# Designing a Minibinder Against a T9SS Type A Sorting Domain-Containing Protein from *Flammeovirga*

Target, a T9SS type A sorting domain-containing protein: MLLKKIKRSKKKNTSQNKWMVYPTLVYDITKIHTPLPTDKFSICIKCINDKIIFESEGCGITDINMSKFDKGIYNIYIHYKGGQYYSRVLKR

Starting minibinder, the first reference: SLYDKIAEIIAEASGGKYSVEQVKKSFKKNGVSEEEVEKDQDRILKVLLDLGVKFDKVVDVLEKKGPQPEDMDPLDFLIAAAQALN

Folding the sequences together gives this model.
């Protein structure tokens, strides 16, 4: 009952018009969403102690397979032309 | 208070290794604000790192109280859950 007061975070159709990482509760795969299918980016995933544990590049909506990551909090940094996007995810 | 509730959650997540007061000592060491704790998410993560408390254990404590959302920042979830319990 107590957690019923927690508003669900914005669960909406994943829009193609913005940068996003979804889901942020990750058992296996999360997705990098780009505004356009031609958008290119680099990605850097760090543990909470700032150790880099994954680096890659992508274009358009891209799957990130975290199935072999240890459980925990990860910082996901996405760098693209003209900006960056940051998300924090929980690997379970 | 929200500060107190978060310390209680972390103490429980430690499996009895730390008391609430020991968690609060680490809050003070890391500069976690009593009045604006919800703005100190990175400092809360440093407390967990310092104490060796895995966030997975924090989630286990919180999930006893209800399901975790798929689209929420995990620290936002901790704050929201603590507010609901406070």
């Amino acid at each position: 009952m107590l957690l019923k007061k927690i508003k669900r975070s914005k669960k909406k159709n994943t829009s193609q018009n913005k940068w996003m990482v979804y889901p942020t509760l990750v058992y296996d795969i999360t997705k990098i969403h780009t505004p356009l299918p031609t958008d290119k980016f680099s990605i850097c995933i760090k543990c909470i102690n700032d150790k880099i544990i994954f680096e890659s590049e992508g274009c358009g909506i891209t799957d990130i397979n975290m199935s072999k990551f240890d459980k925990g909090i990860y910082n996901i940094y996405i760098h693209y032309k003209g900006g960056q996007y940051y998300s924090r995810v929980l690997k379970r | 208070s929200l500060y107190d509730k978060i310390a209680e959650i972390i103490a429980e997540a430690s499996g009895g290794k730390y008391s609430v007061e020991q968690v609060k000592k680490s809050f003070k060491k890391n500069g976690v604000s009593e009045e604006e704790v919800e703005k100190d998410q990175d400092r809360i993560l440093k407390v967990l790192l310092d104490l060796g408390v895995k966030f997975d254990k924090v989630v286990d404590v919180l999930e006893k109280k209800g399901p975790q959302p798929e689209d929420m920042d995990p620290l936002d979830f901790l704050i929201a859950a603590a507010q609901a319990l406070n």

Every structure and every change in binding described here was computed with a structure prediction model, not measured.

## V59L/Q68Y/M72H/A84Q

The first variant changed four binder positions. V59, on helix 4, lay against the target's L90 and R92. In the loop that follows, Q68 touched L25, while M72 rested on I6 and its backbone hydrogen-bonded to T24. A84, on helix 5, only grazed L2 and I6.

Predicted affinity was lower, so the starting design remained the reference. L59 made only slight contact with L90 and R92, and Q84 had no lasting contact. Y68 still touched L25, and H72 kept the backbone hydrogen bond but lost I6. Binder residues L75 and L85 also lost their target contacts. One likely factor is that histidine, more polar than methionine, suited the greasy I6 less well.

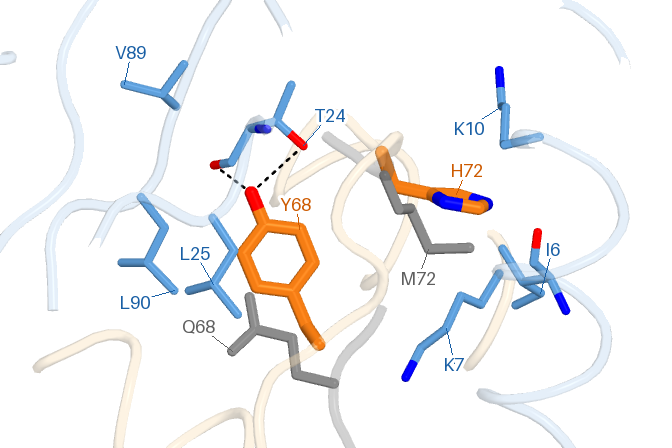
Close-up of M72H and Q68Y, with the old side chains gray, the new ones orange and the target's residues, including I6, T24 and L25, blue. These views use one predicted model apiece and draw its polar contacts as dashes; the discussion ignores those that don't recur across predictions.

## D73K/P74L/A80L/L85I

The next variant began where the loop meets helix 5. D73 formed a salt bridge with the target's R88, and its neighbor P74 sat against I73, R88, V89 and L90. Farther along the helix, A80 touched I6 and L85 touched L2.

This variant was strongly disfavored by the calculation, and the reference did not change. The model could not place the binder reliably, so no new contacts can be described. D73K offers a plausible reason: it swapped a negative charge for a positive one facing the positively charged R88. The other three substitutions may have contributed.

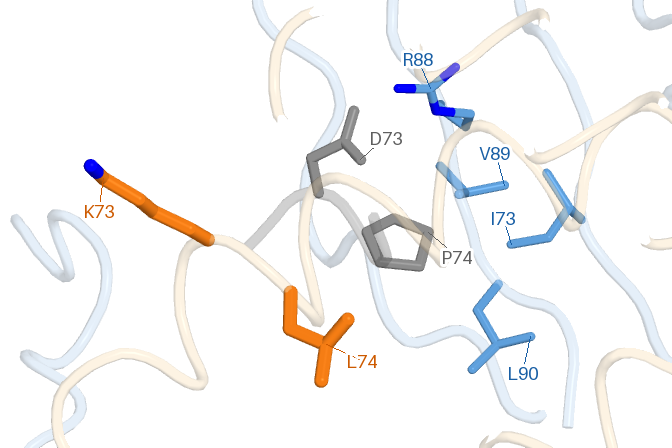
Close-up of P74L and D73K, with the variant laid onto the earlier design's pose, near the target's I73, R88, V89 and L90.

## D71H/L85W

Here one substitution fell in the loop and one near the end of helix 5. D71 touched the target's S9 and Y22 and hydrogen-bonded to S9 through both its side chain and its backbone. L85 rested on L2.

Predicted binding was about the same, and the reference was kept. H71 gave up S9, stayed against Y22 and gained a backbone hydrogen bond to T24. W85 found no steady partner, despite its large aromatic surface. Elsewhere, E70 lost its hydrogen bond to Y22 and A80 its contact with I6. Gains and losses may roughly have cancelled, which would suggest that the S9 contacts were not essential.

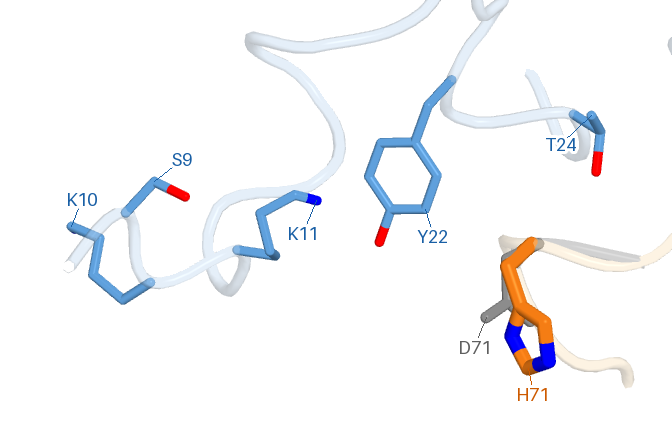
Close-up of D71H, with the target's S9, K10, K11, Y22 and T24.

## V59I/Q68E/P69V/M72Q

This variant returned to helix 4 and the loop after it. V59 touched the target's L90 and R92, Q68 touched L25, and P69 made slight contact with L25. M72 combined its I6 contact with a backbone hydrogen bond to T24.

It was expected to be a weaker binder than the reference, which stayed in place. The binder shifted on the target. I59 kept L90 but lost R92, E68 touched nothing steadily, and V69 settled against L25. Q72 kept only the backbone hydrogen bond, perhaps because its polar side chain had little to gain from I6. D71 gained contacts with P23 and T24, but F55 lost L90 and E70 lost hydrogen bonds to Y22 and T24.

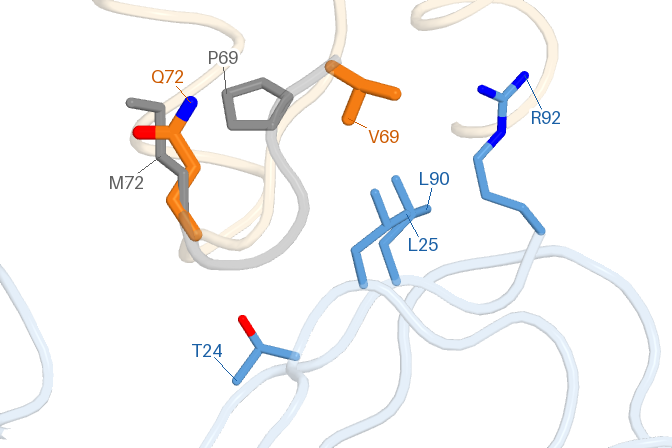
Close-up of M72Q and P69V, with the old binder laid onto the new pose, near the target's T24, L25, L90 and R92.

## D56V/Q68E/D71N/A80E

Three of these four substitutions altered charge. D56, on helix 4, formed a salt bridge with the target's R92. Q68 touched L25, D71 held S9 and Y22, and A80, on helix 5, rested on I6.

The calculation favored this variant, which became the new reference. The binder shifted again. V56 gave up the salt bridge and lay against K71, E68 was again without steady contact, and E80 reached K4. N71 left S9 for Y22 and P23, and its side chain hydrogen-bonded to the backbone of T24 and L25. An uncharged amide is well suited to pairing with exposed backbone, which may have helped. The gain still belongs to the four changes together, and it came despite lost contacts at V59 and E70.

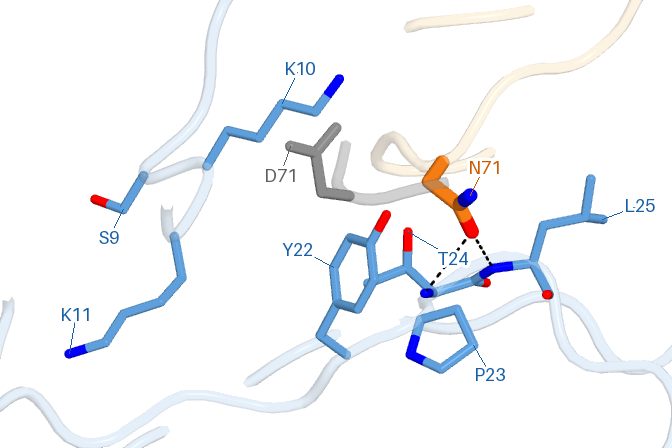
Close-up of D71N, with target residues including S9, Y22, P23, T24 and L25.

## P67L/L75M/F77Y/A84R

In the new reference, only one of these four residues touched the target: L75, on helix 5, which lay against R88. P67, in the loop, and F77 and A84, both on helix 5, had no steady contact.

Predicted binding was stronger, and this variant became the reference. M75 kept R88 and added I73, while L67, Y77 and R84 still touched nothing. With a small shift in the binder's placement, L45 also reached I73, and V59 and P69 reached L90, though D60 lost its salt bridge with R92. Methionine's long, flexible, nonpolar side chain may have helped M75 reach I73, but no variant isolated its effect.

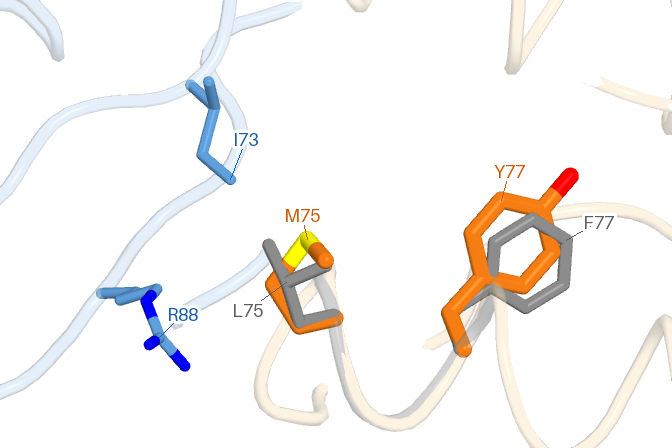
Close-up of L75M and F77Y, with the old binder laid onto the new pose, near the target's I73 and R88.

## K39L/L45Q/L49F/M75Q

Three of these positions were in contact with the target. On helix 3, L45 touched I73 and R88, and L49 touched I48 and N49. On helix 5, M75 touched I73 and R88. K39, in a loop, touched nothing.

Predicted affinity was far lower, and the reference held. The model gave no dependable placement, leaving no new contacts to read. Two nonpolar side chains beside I73 had become polar glutamines, a probable weakness, although L49F also added bulk and its share cannot be separated.

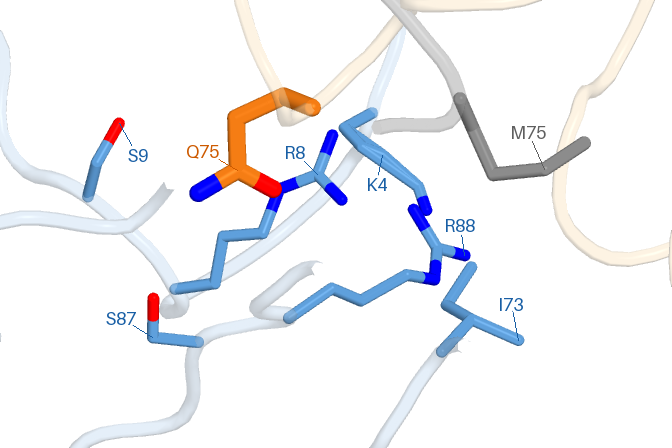
Close-up of M75Q, with the variant laid onto the earlier design's pose, near target residues including I73 and R88.

## D40T/P74R/E80Q/Q83Y

Of these four residues, only P74 had steady contacts in the reference, against the target's I73, R88, V89 and L90. D40 sat in a loop, and E80 and Q83 lay on helix 5, all three without a steady partner.

The variant was expected to be a much weaker binder, so it was set aside. Its position on the target could not be predicted with confidence. P74R is the likeliest cause, since it put a positive charge beside R88 in place of a compact nonpolar residue.

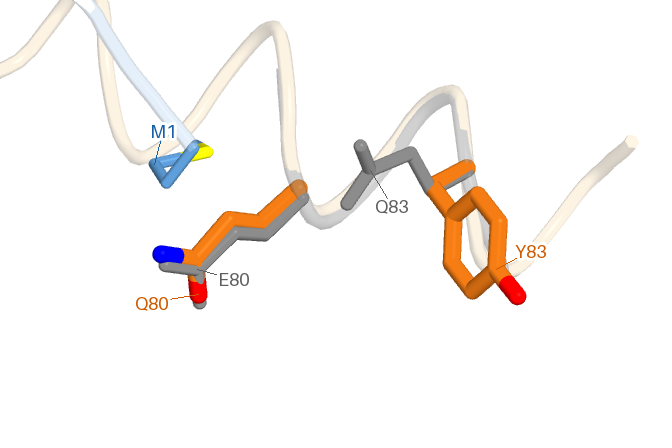
Close-up of E80Q and Q83Y, with the variant laid onto the earlier design's pose, near the target's M1.

## E38R/K39I/L45K/V59I

This variant paired two loop residues that had no steady contact, E38 and K39, with two that had. L45, on helix 3, touched the target's I73 and R88, and V59, on helix 4, touched L90.

The calculation disfavored it heavily, and the reference was unchanged. Again no reliable complex emerged. L45K placed a positive charge near R88 and removed a greasy side chain from I73, which probably hurt. The other changes cannot be cleared of blame.

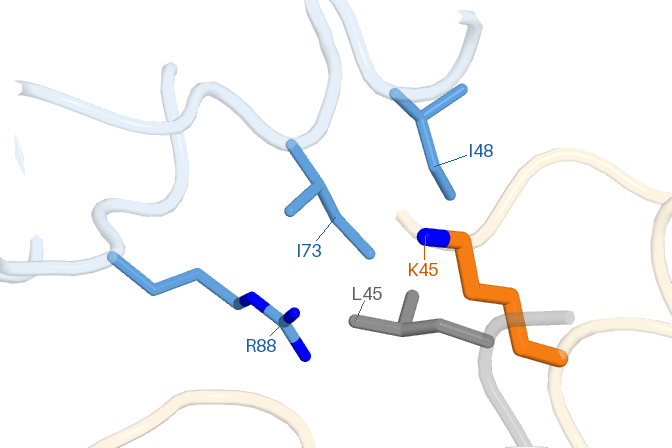
Close-up of L45K, with the target's I48, I73 and R88.

## Q41R/F55R/M72E/D76N

Q41, on helix 3, hydrogen-bonded to the target's R88. F55, on helix 4, lay against I73 and L90. M72 hydrogen-bonded to T24 through its backbone, and D76, on helix 5, had no steady contact.

Predicted binding was much weaker, and the reference carried on. The model could not settle how the two proteins met. Replacing F55, an aromatic residue on a nonpolar patch, with charged arginine is one likely problem. Q41R, which set a positive charge facing R88, is another.

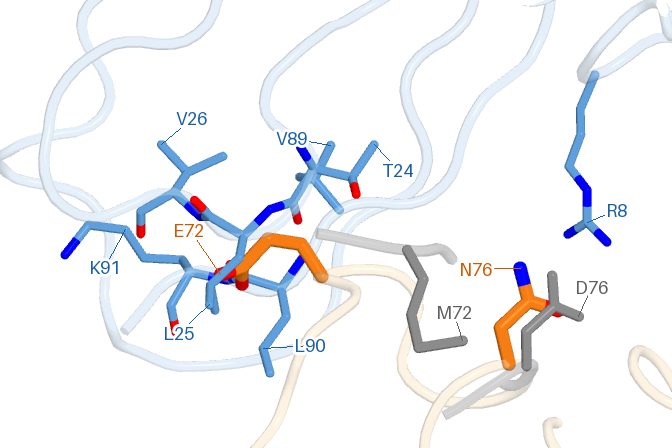
Close-up of M72E and D76N, with the variant laid onto the earlier design's pose, near target residues including T24, L25, V89 and L90.

## E38R/D42A/L49E/N71D

On helix 3, D42 formed a salt bridge with the target's R88, and L49 touched I48 and N49. In the loop before helix 5, N71 touched Y22 and P23 and hydrogen-bonded to the backbone of T24 and L25. E38 had no steady contact.

Predicted affinity was lower, and the reference was retained. This time the complex could be placed, with some shift. A42 only brushed R88, E49 kept N49 but lost I48, and R38 remained free. D71 kept all of N71's contacts and added hydrogen bonds to Y22 and T24, so contacts there do not explain the decline. Losing the charge pair with R88 is a more plausible reason.

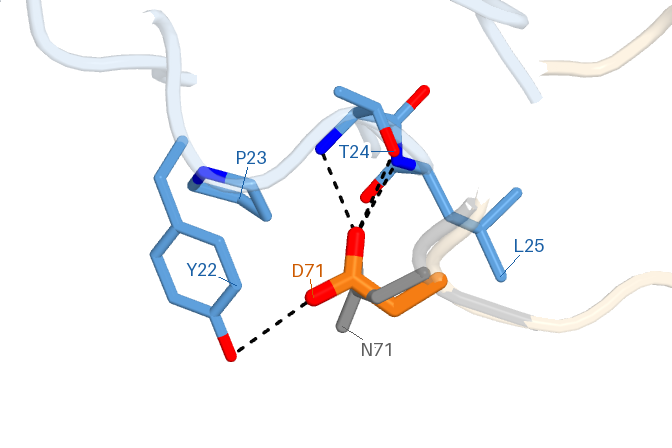
Close-up of N71D, with the target's Y22, P23, T24 and L25.

## E70L/P74F

This was a smaller change. E70, in the loop, made only slight contact with the target's L25, while P74, at the start of helix 5, touched I73, R88, V89 and L90.

It was expected to bind far more weakly, and the reference stood. No trustworthy placement was obtained. Phenylalanine is nonpolar, like proline, but much larger, so crowding is a reasonable guess. Since E70L also removed a negative charge, the cause remains open.

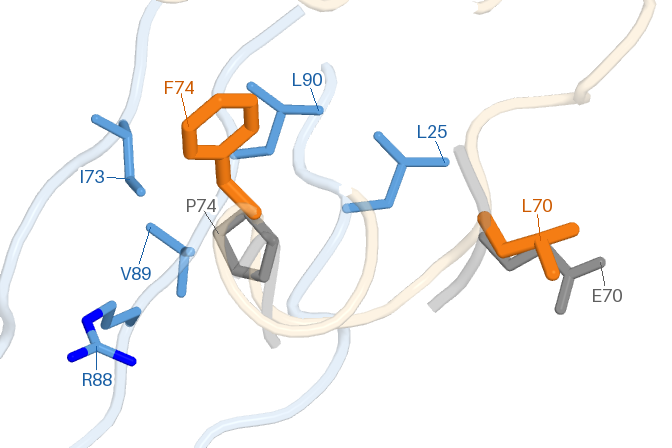
Close-up of P74F and E70L, with the variant laid onto the earlier design's pose, near the target's L25, I73, R88, V89 and L90.

## N71D/P74L

Two positions already tested were now changed together. N71 touched Y22 and P23 and hydrogen-bonded to the backbone of T24 and L25. P74 covered I73, R88, V89 and L90.

Predicted binding was weaker, though the complex could still be placed, and the reference remained. L74 kept all of P74's contacts and added T24, along with a backbone hydrogen bond to R88. D71 moved to M20 and Y22 and formed a salt bridge with K18. The binder shifted, however: L45 lost both I73 and R88, and L49 lost N49. Those helix 3 losses may have outweighed the new contacts.

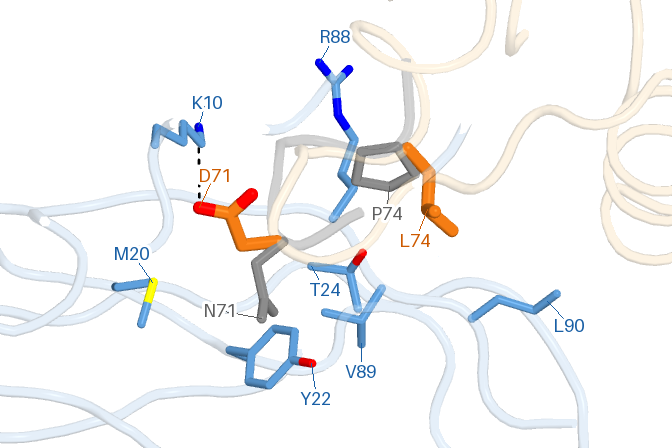
Close-up of N71D and P74L, with the old binder laid onto the new pose, near target residues including Y22, T24, R88, V89 and L90.

## D40K/F55R

D40, in a loop, touched nothing steadily. F55, on helix 4, lay against the target's I73 and L90.

The calculation strongly disfavored this variant, leaving the reference as it was. No credible complex was found. Because D40 had no contact to lose, F55R is the stronger suspect: it replaced an aromatic side chain with a charged one at a nonpolar patch. Still, D40K also changed the binder's charge.

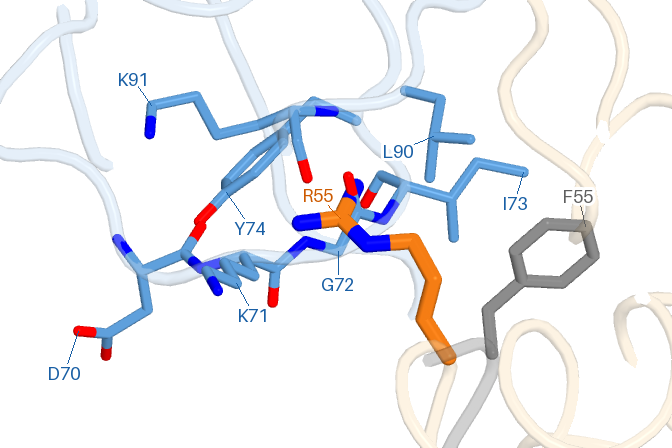
Close-up of F55R, with the variant laid onto the earlier design's pose, near target residues including K71, I73 and L90.

## L45F/F55V/V56M/P74K

All four of these residues touched the target. L45 met I73 and R88, F55 met I73 and L90, V56 met K71, and P74 met I73, R88, V89 and L90.

Predicted affinity was far lower, and the reference was not replaced. The model again failed to produce a dependable placement. P74K brought a positive charge next to R88, a likely source of repulsion. F55V also gave up aromatic surface, and the separate effects cannot be told apart.

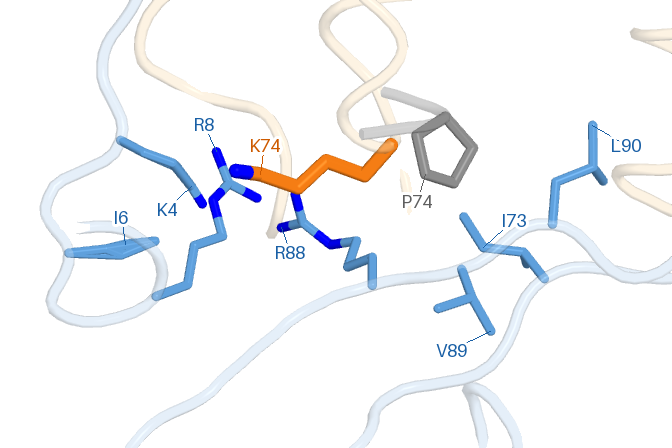
Close-up of P74K, with the variant laid onto the earlier design's pose, near target residues including I73, R88, V89 and L90.

## L48F/L49V

These neighbors sat on helix 3. L48 had no steady target contact, while L49 touched I48 and N49.

Predicted binding was stronger, and the variant became the reference. V49 kept both contacts with a smaller side chain, and F48 came just close enough to graze I48. Yet L45 and M75 lost I73, and V59 lost L90, so the contacts alone do not explain the improvement.

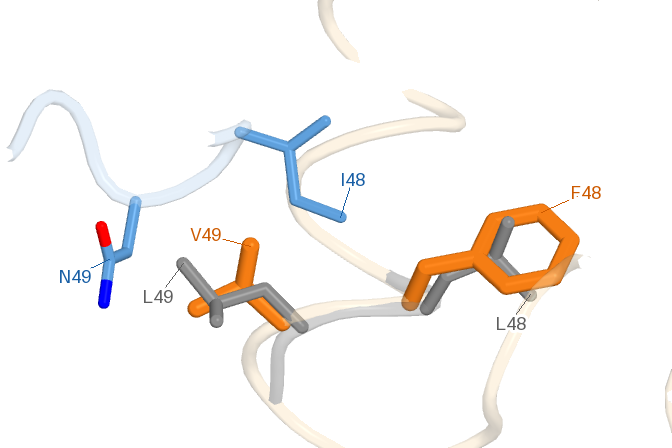
Close-up of L49V and L48F, with the old binder laid onto the new pose, near the target's I48 and N49.

## The best design

The L48F/L49V variant was the best overall, with far stronger predicted binding than the starting design. It also carried the substitutions from the two earlier improvements, D56V/Q68E/D71N/A80E and P67L/L75M/F77Y/A84R.

Final minibinder: SLYDKIAEIIAEASGGKYSVEQVKKSFKKNGVSEEEVEKDQDRILKVFVDLGVKFVKVVDVLEKKGLEPENMDPMDYLIEAAQRLN

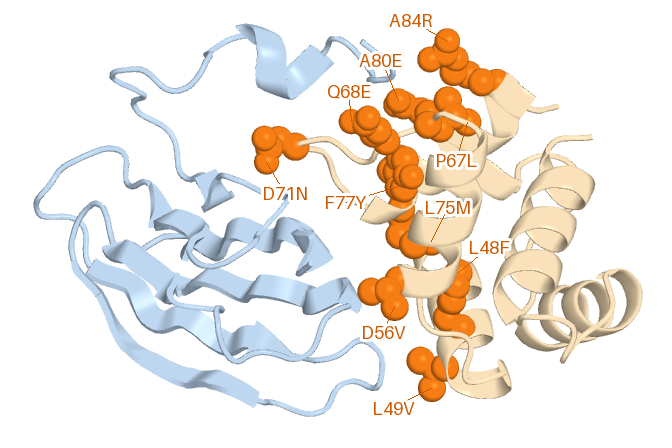
The whole final complex, with the target pale blue, the binder pale orange and the side chains that differ from the start shown as orange spheres.

## What this target wants from a binder

The predictions favor a nonpolar core flanked by well-placed charges. At the center, the binder's F55 covers the target's I73 and L90. Both variants with arginine there fared far worse, as did one with valine, so a large aromatic residue is the safest choice. P74 covers I73, R88, V89 and L90. Arginine, lysine and phenylalanine there all came with large losses. Leucine could be placed in one of its two trials, but neither improved on the reference. Proline is therefore favored, although every test of it included other changes.

The target's R88 calls for negative charge. D42 and D73 both pair with it in the final design, and the variants that removed either one did worse. Adding positive charge nearby, at positions 41, 45, 73 or 74, always accompanied a large loss. L45 is best left as leucine: glutamine, lysine and phenylalanine all appeared in much weaker variants. Position 75 favors methionine over glutamine, again without an isolated test.

Beside I48 and N49, position 49 appears to want a compact nonpolar residue. Valine was in an improved variant, whereas phenylalanine and glutamate were in weaker ones.

Along the loop, N71 suits the strand edge near Y22 and P23, where its side chain reaches the backbone of T24 and L25. Returning it to aspartate accompanied weaker predictions twice, even when contacts were kept. M72 should probably stay too, since histidine, glutamine and glutamate all appeared in weaker variants.

Near R92, E63 still provides a salt bridge, but more negative charge is not clearly needed: D56V gave one up within an improved variant. Counting contacts is not enough, because some variants gained them and still lost predicted affinity. The safest course is to protect F55, P74 and the acidic partners of R88, and to test other positions one at a time.